# Tuning an antibody Fv against YabP

The target is YabP, a sporulation protein from a Syntrophomonadaceae bacterium; the sequence used may be a single domain. The binding site spans several strands and neighbouring loops. All structures and binding effects here are computed, and none is measured.

Target sequence: MQTHNLVLTNREFLEVSGVTYVSSFDDREVVLDTGQGSLHVIGEDLNISQLSLDQGNVVIQGKIMCMEYKATAKSMKGKGKSLVNRILK

Starting Fv: VH: EVQLVESGGGLVRPGRSLRLSCTVSGFTLSAYNISWVRQAPGKGLEWISFIITVANGGTKEYAASVKGRFTISRDDSKNIAYLQMNSLKTEDTAVYYCTRPGIDKKGLFRLSYMDVWGQGTTVTVSS VL: DIQMTQSPSSLSASVGDRVTITCRTSQDVRDKLAWYQQKPGKAPKLLIFDASKLQTGVPSRFSGSGSGTVFTLTISSLQPEDFAAYYCQQIHSIQPTFGQGTRLEIK

The two are predicted to dock like this:
Amino acid sequence: MQTHNLVLTNREFLEVSGVTYVSSFDDREVVLDTGQGSLHVIGEDLNISQLSLDQGNVVIQGKIMCMEYKATAKSMKGKGKSLVNRILK
Amino acid sequence: EVQLVESGGGLVRPGRSLRLSCTVSGFTLSAYNISWVRQAPGKGLEWISFIITVANGGTKEYAASVKGRFTISRDDSKNIAYLQMNSLKTEDTAVYYCTRPGIDKKGLFRLSYMDVWGQGTTVTVSS
Amino acid sequence: DIQMTQSPSSLSASVGDRVTITCRTSQDVRDKLAWYQQKPGKAPKLLIFDASKLQTGVPSRFSGSGSGTVFTLTISSLQPEDFAAYYCQQIHSIQPTFGQGTRLEIK
């Protein structure tokens, strides 16, 4: 498992490591799956200048406005069920 | 002027392999992503793979129906993209198209619609 | 994967008719939807991109509309050359899936 890091430069360049998948992409939103959750990058004129999924590296350019971690549907389903089973026992 | 030409199709038995080629002319392959789309007889279009430019990291993506069996690649020095198809099944029978997006001249990666299509090459997988 | 469903699957129409084809997506794809035309024995041709923008060289009788999960392709006055199959495609996700197609036939 690769370490997940973010390096944001001038709110114009976001370097992301530990990326396992790119769920969606357009000029206002990039959604990346990581070991730490689904990273939603919100901005304007977003583009990807590097996408090396075999190395787990993504570079996003544009005006970065928000970065938010959300549980993925896959991760949330697994964690939610496992946690509930432990509590109910 | 701008052209993609697929080749390497044919008749093969299930379980065998084929390699398709997509030869481009009128543009420089290294500046563009390339996708493969197939169409089974009498059926609709199915996207199966793309590869992005080396400059943008060279990432490959596959449809679930072919992942683990097909490998997309590119040789930018020869202006040829490839689709290696292993463990072929009868449901892989289709016309295979390579496609190029319309793209921003700045060379930044964006997902884009399939603007230029080749004529297709036919792959038939049968006993 | 984003599921793409077109309706109708086929229709018959006459030259001069106005026709509308619908594409529904299983997830919000914003405006990242294209329409393609495919004539028998030929490769597909891009007609509409970004839901509503007309590709260069495509006649103005073609138009697209919609956003989110419901999109339409409209041909305002059918010409003989418009009898073909039509496909929608989304590129919002990194796996750019197609709809199953709509066959437009002469009545």

Binder residues are marked HC (heavy chain) or LC (light chain); unmarked residues belong to the target. Numbering runs sequentially along each chain, without an antibody scheme.

Initially, CDR-H2 and CDR-H3 engage the target from N47 to L53, while the light chain meets Y21, V22, S24, F25, D26 and E29. Each round starts from, and is compared with, the best design so far.

## Round 1: HC G57->Q and LC R30->E

The predicted effect is strongly negative, and no reliable pose emerges. LC R30, in CDR-L1, forms salt bridges with D26 and E29, so glutamate probably replaces attraction with repulsion. HC G57 only grazes Q50, L51 and S52, but losing glycine could also strain CDR-H2.

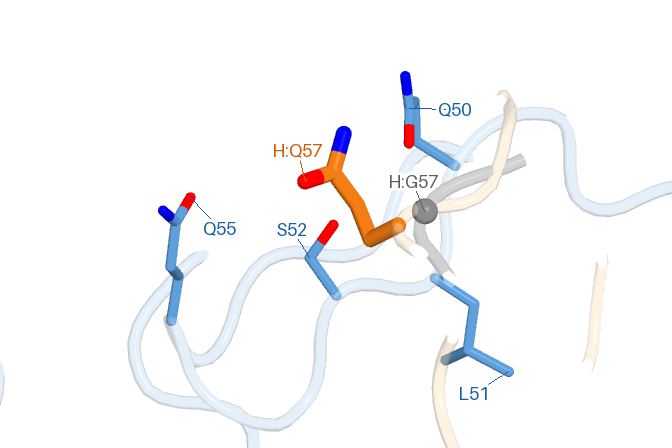
HC G57->Q near Q50, L51 and S52, overlaid on the earlier pose, with the old side chain gray, the new one orange and target residues blue. The close-ups each come from a single predicted structure, whose polar contacts are dashed; the text follows the consensus of the predictions, so the two can differ.

## Round 2: HC I52->L and HC A55->L

Computed binding goes down sharply. Before the swaps, HC I52 rests against L51 and HC A55 hydrogen-bonds to Q50 through its backbone. Different branching or extra bulk may disturb CDR-H2, though the variant's placement is too uncertain to tell.

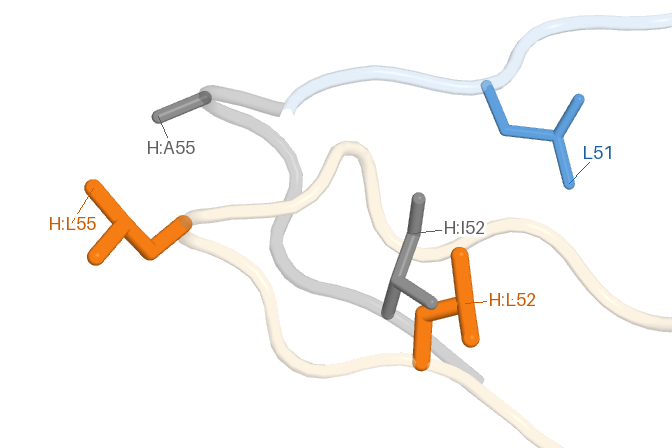
HC I52->L and HC A55->L beside L51.

## Round 3: HC T59->V, HC F109->Q and LC R30->S

Computed binding falls steeply, leaving no dependable model of the complex. Valine lacks the hydroxyl that lets HC T59 bond to the backbone of L51 and L53. Glutamine removes the HC F109 ring from I48 and L51, and serine cannot replace the LC R30 salt bridges. Any of these could contribute.

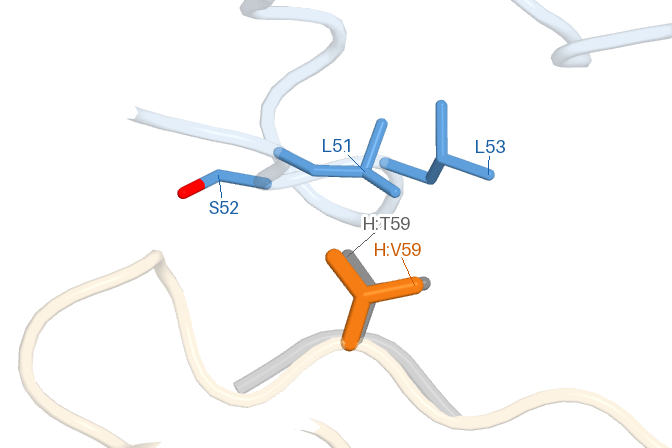
HC T59->V near L51, S52 and L53, overlaid on the earlier pose.

## Round 4: HC T59->S and LC S93->H

Computed binding is essentially unchanged. HC S59 keeps both backbone-directed hydrogen bonds, suggesting that the hydroxyl is the useful part, although packing against L53 goes. LC H93 reaches further than serine, bonding to the S23 backbone and contacting S24, while LC H92 takes over from LC K32 against D26. Neither swap is kept.

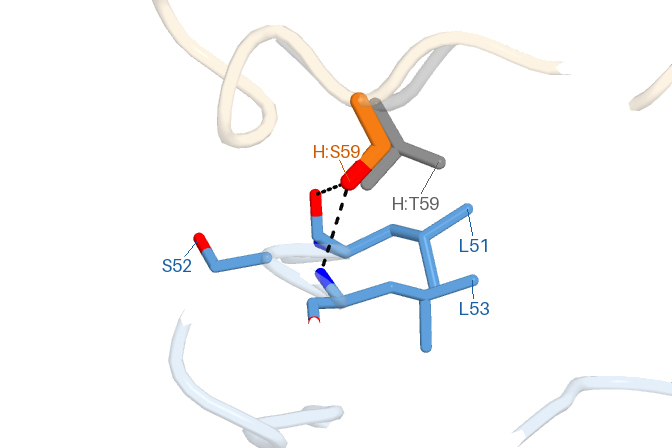
HC T59->S beside L51, S52 and L53.

## Round 5: HC G58->V and HC F109->P

The predicted effect is negative, and the binder's position becomes uncertain. HC F109 makes backbone hydrogen bonds to N47 and I48; proline removes its ring and amide hydrogen and restricts CDR-H3. Valine may also fit poorly where HC G58 skims L51.

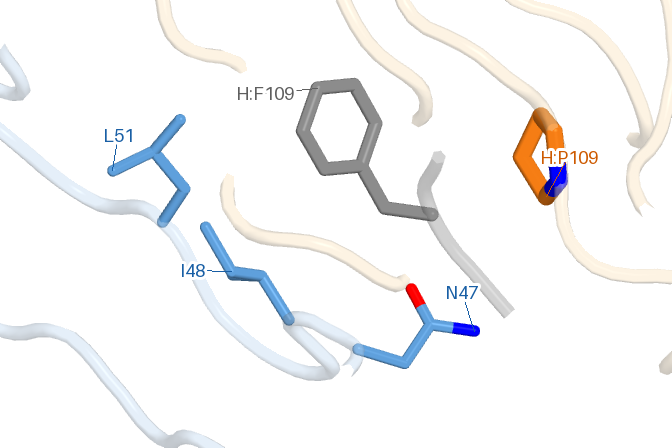
HC F109->P near N47, I48 and L51, overlaid on the earlier pose.

## Round 6: HC N56->S and LC I94->L

Computed binding goes up substantially. LC L94, in CDR-L3, keeps isoleucine's contacts with Y21 and V22 and also reaches F25 and L51, so its shape may suit this hydrophobic patch better. HC S56 preserves backbone pairing with L51, trading a hydrogen bond to S49 for one to Q50. Framework residue HC E61 now contacts and hydrogen-bonds to Y21. The swaps' shares cannot be separated, and both carry forward.

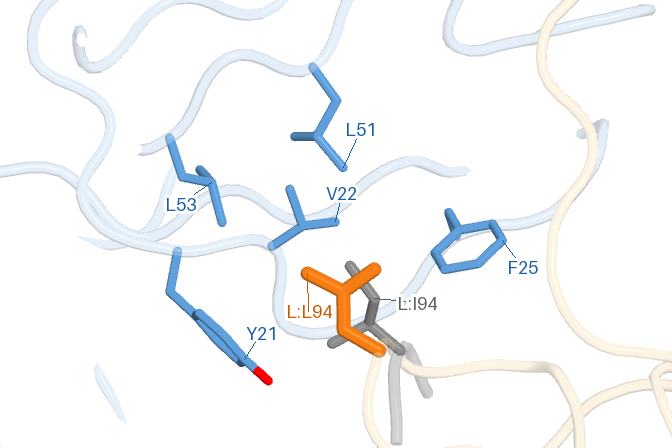
LC I94->L among Y21, V22, F25 and L51.

## Round 7: HC F109->Y and LC I91->Y

Computed binding goes down. HC Y109 still touches I48 but loses phenylalanine's L51 contact and backbone hydrogen bonds, perhaps because its hydroxyl suits the greasy surroundings poorly. HC E61 also leaves Y21. LC Y91, like isoleucine, hardly reaches F25. Both swaps are dropped.

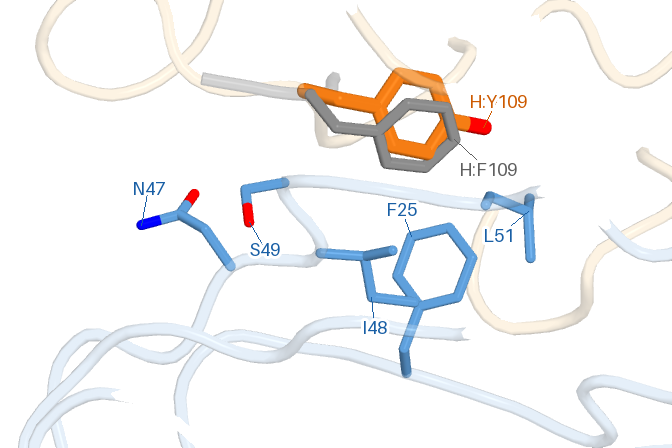
HC F109->Y near N47, I48 and L51.

## Round 8: HC F109->W and LC H92->R

The predicted effect is positive, and this becomes the best design so far. LC R92 keeps histidine's packing along S24, F25 and D26 and its backbone pairing with F25, adding salt bridges to D26 and E29. That charge match is the likelier explanation, since HC W109 only brushes N47 and I48 in this model, without phenylalanine's hydrogen bonds.

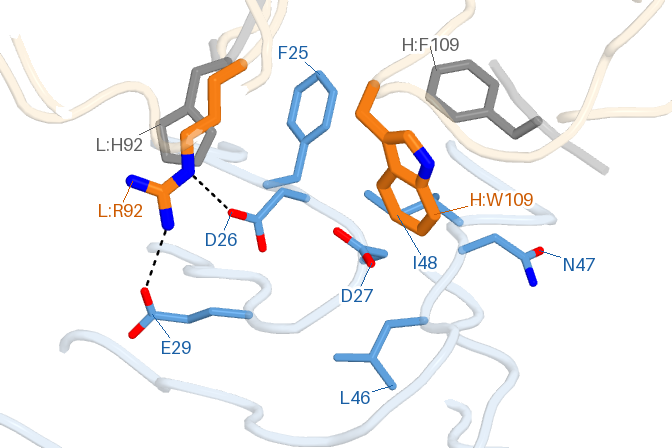
LC H92->R and HC F109->W with F25, D26, E29, N47 and I48.

## Round 9: HC L108->G and HC W109->F

Here the predicted effect is negative, so neither swap stays. Yet HC F109 packs against F25, I48 and L51 and regains backbone pairing with I48. HC L108 has no stable contact to lose, and glycine merely grazes N47 and I48. The contacts do not explain the decline; glycine might loosen CDR-H3.

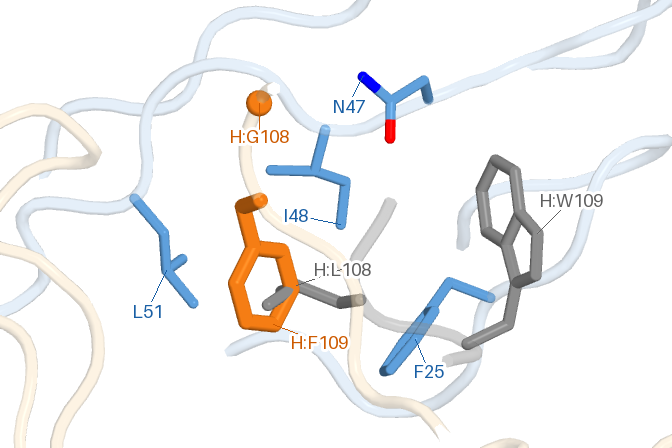
HC W109->F and HC L108->G near F25, N47, I48 and L51, with the old binder overlaid on the new pose.

## Round 10: HC A55->S, HC S56->L and LC R92->D

A large drop in computed binding follows, with no trustworthy pose. Aspartate puts negative charge where LC R92 pairs with D26 and E29, making repulsion plausible. The CDR-H2 swaps may contribute: HC A55 lies lightly against Q50, and leucine adds bulk where HC S56 pairs with the L51 backbone.

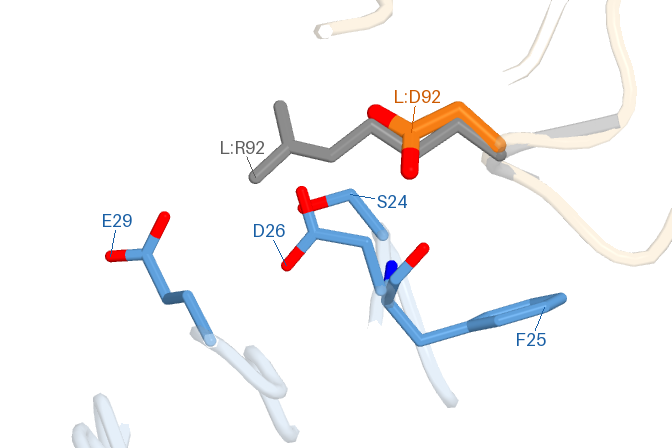
LC R92->D near F25, D26 and E29, overlaid on the earlier pose.

## Round 11: HC N33->E, HC S56->N and HC Y113->P

Computed binding goes up, and all three swaps carry forward. Restored HC N56 again hydrogen-bonds to the S49 backbone while keeping its pairing with L51. HC positions 33 and 113 make no persistent target contact before or after, so any influence is probably indirect.

HC L108 gains contacts with S49 and Q61, and HC W109 pairs with the I48 backbone, hinting at a better-seated CDR-H3. Meanwhile, HC T59 releases L53 and LC L94 leaves F25. No single swap can claim the gain.

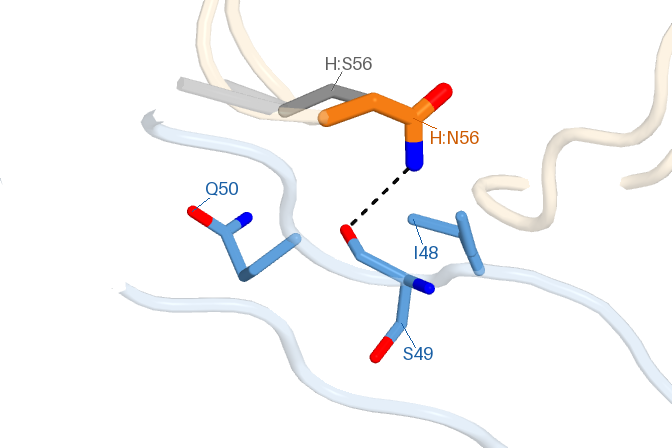
HC S56->N beside I48, S49 and Q50.

## Round 12: HC T59->L and HC G107->Y

This pair has a negative predicted effect and is discarded. HC L59 contacts L51 and L53 but loses threonine's hydrogen bond to the L51 backbone. Together with the serine and valine variants, this suggests that the position prefers a hydroxyl. HC Y107 engages I48 and S49 as faintly as glycine, and may carry its own cost.

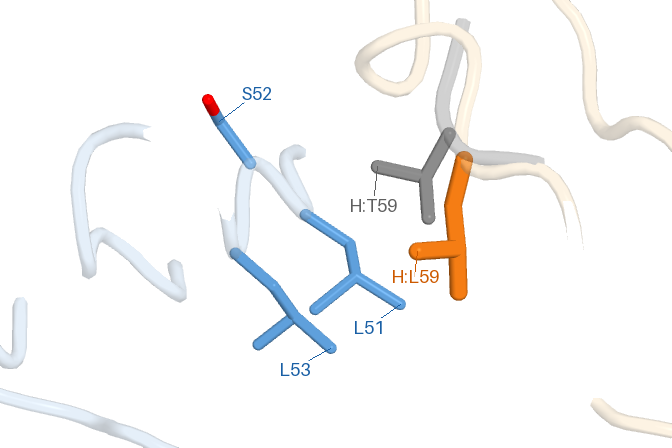
HC T59->L beside L51, S52 and L53.

## Round 13: HC L108->T, LC K32->H and LC L94->I

Computed binding goes down heavily. The shorter HC T108 retains N47 and S49 but loses Q61. LC H32 hydrogen-bonds to D26 but gives up lysine's salt bridge to D27, and LC I94 contacts Y21 and V22 as leucine does. Elsewhere, HC R110 loses its D45 salt bridge and its hydrogen bond to the L46 backbone. Weaker charge pairing may explain part of the fall, and the swaps are dropped.

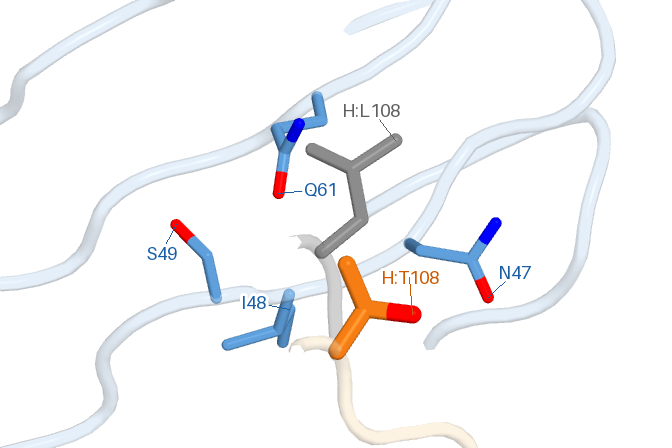
HC L108->T near N47, S49 and Q61.

## Round 14: LC R30->L and LC S93->N

The predicted effect is markedly negative, and neither swap is retained. LC L30 touches D26 but cannot form arginine's salt bridges to D26 and E29. LC N93, like serine, makes only faint contact, while HC A55 and HC E61 lose their hydrogen bonds to Q50 and Y21. Every replacement of LC R30 accompanies a large predicted loss, suggesting that its charge matters, although it is never changed alone.

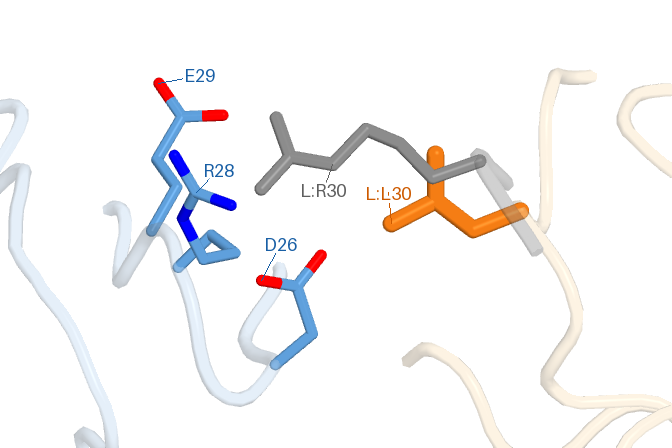
LC R30->L beside D26, R28 and E29.

## Round 15: LC K32->R and LC L94->M

Computed binding drops far below the best design so far. LC R32 keeps the positive charge and the D26 contact but loses the D27 salt bridge, so lysine's geometry may matter. LC M94 touches Y21 and V22 just as leucine does, and HC R110 loses its bond to L46. These modest changes only partly explain so large a fall.

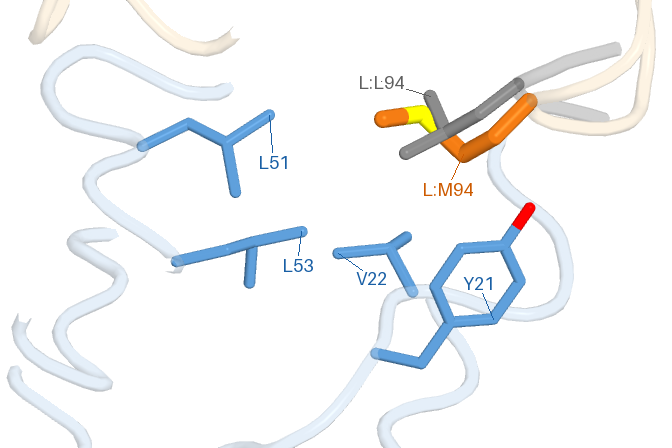
LC L94->M near Y21, V22 and L51.

## The resulting design

The best design overall comes from round 11. It differs from the start by HC N33->E, HC F109->W, HC Y113->P, LC H92->R and LC I94->L. Its interface is confidently modelled, and its predicted binding is much stronger.

Final Fv: VH: EVQLVESGGGLVRPGRSLRLSCTVSGFTLSAYEISWVRQAPGKGLEWISFIITVANGGTKEYAASVKGRFTISRDDSKNIAYLQMNSLKTEDTAVYYCTRPGIDKKGLWRLSPMDVWGQGTTVTVSS VL: DIQMTQSPSSLSASVGDRVTITCRTSQDVRDKLAWYQQKPGKAPKLLIFDASKLQTGVPSRFSGSGSGTVFTLTISSLQPEDFAAYYCQQIRSLQPTFGQGTRLEIK

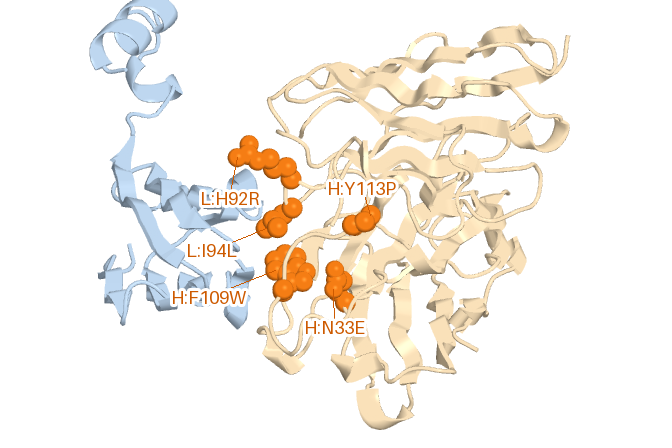
The whole complex, with the target pale blue, the binder pale orange and side chains that differ from the start as orange spheres.

## What YabP wants from a binder

The predictions favor positive charge facing the acidic residues: arginine at LC 30 and LC 92 for D26 and E29, lysine at LC 32 for D27, and arginine at HC 110 for D45. They also favor hydrophobic cover, with tryptophan at HC 109 against F25, I48 and L51, and leucine at LC 94 against Y21 and V22. Leucine at HC 108 spans N47, S49 and Q61.

Exposed target backbone appears to need hydrogen-bond partners. The favored model pairs HC N56 with L51, HC W109 with I48 and LC R92 with F25, and offers L51 a small hydroxyl side chain at HC 59.

Since swaps always come in groups, individual preferences remain inferences. The predictions argue against acidic residues facing D26 and E29, extra bulk at HC 55 to 59, and glutamine, proline or tyrosine at HC 109. Even conservative changes at LC 32 and LC 94 deserve caution.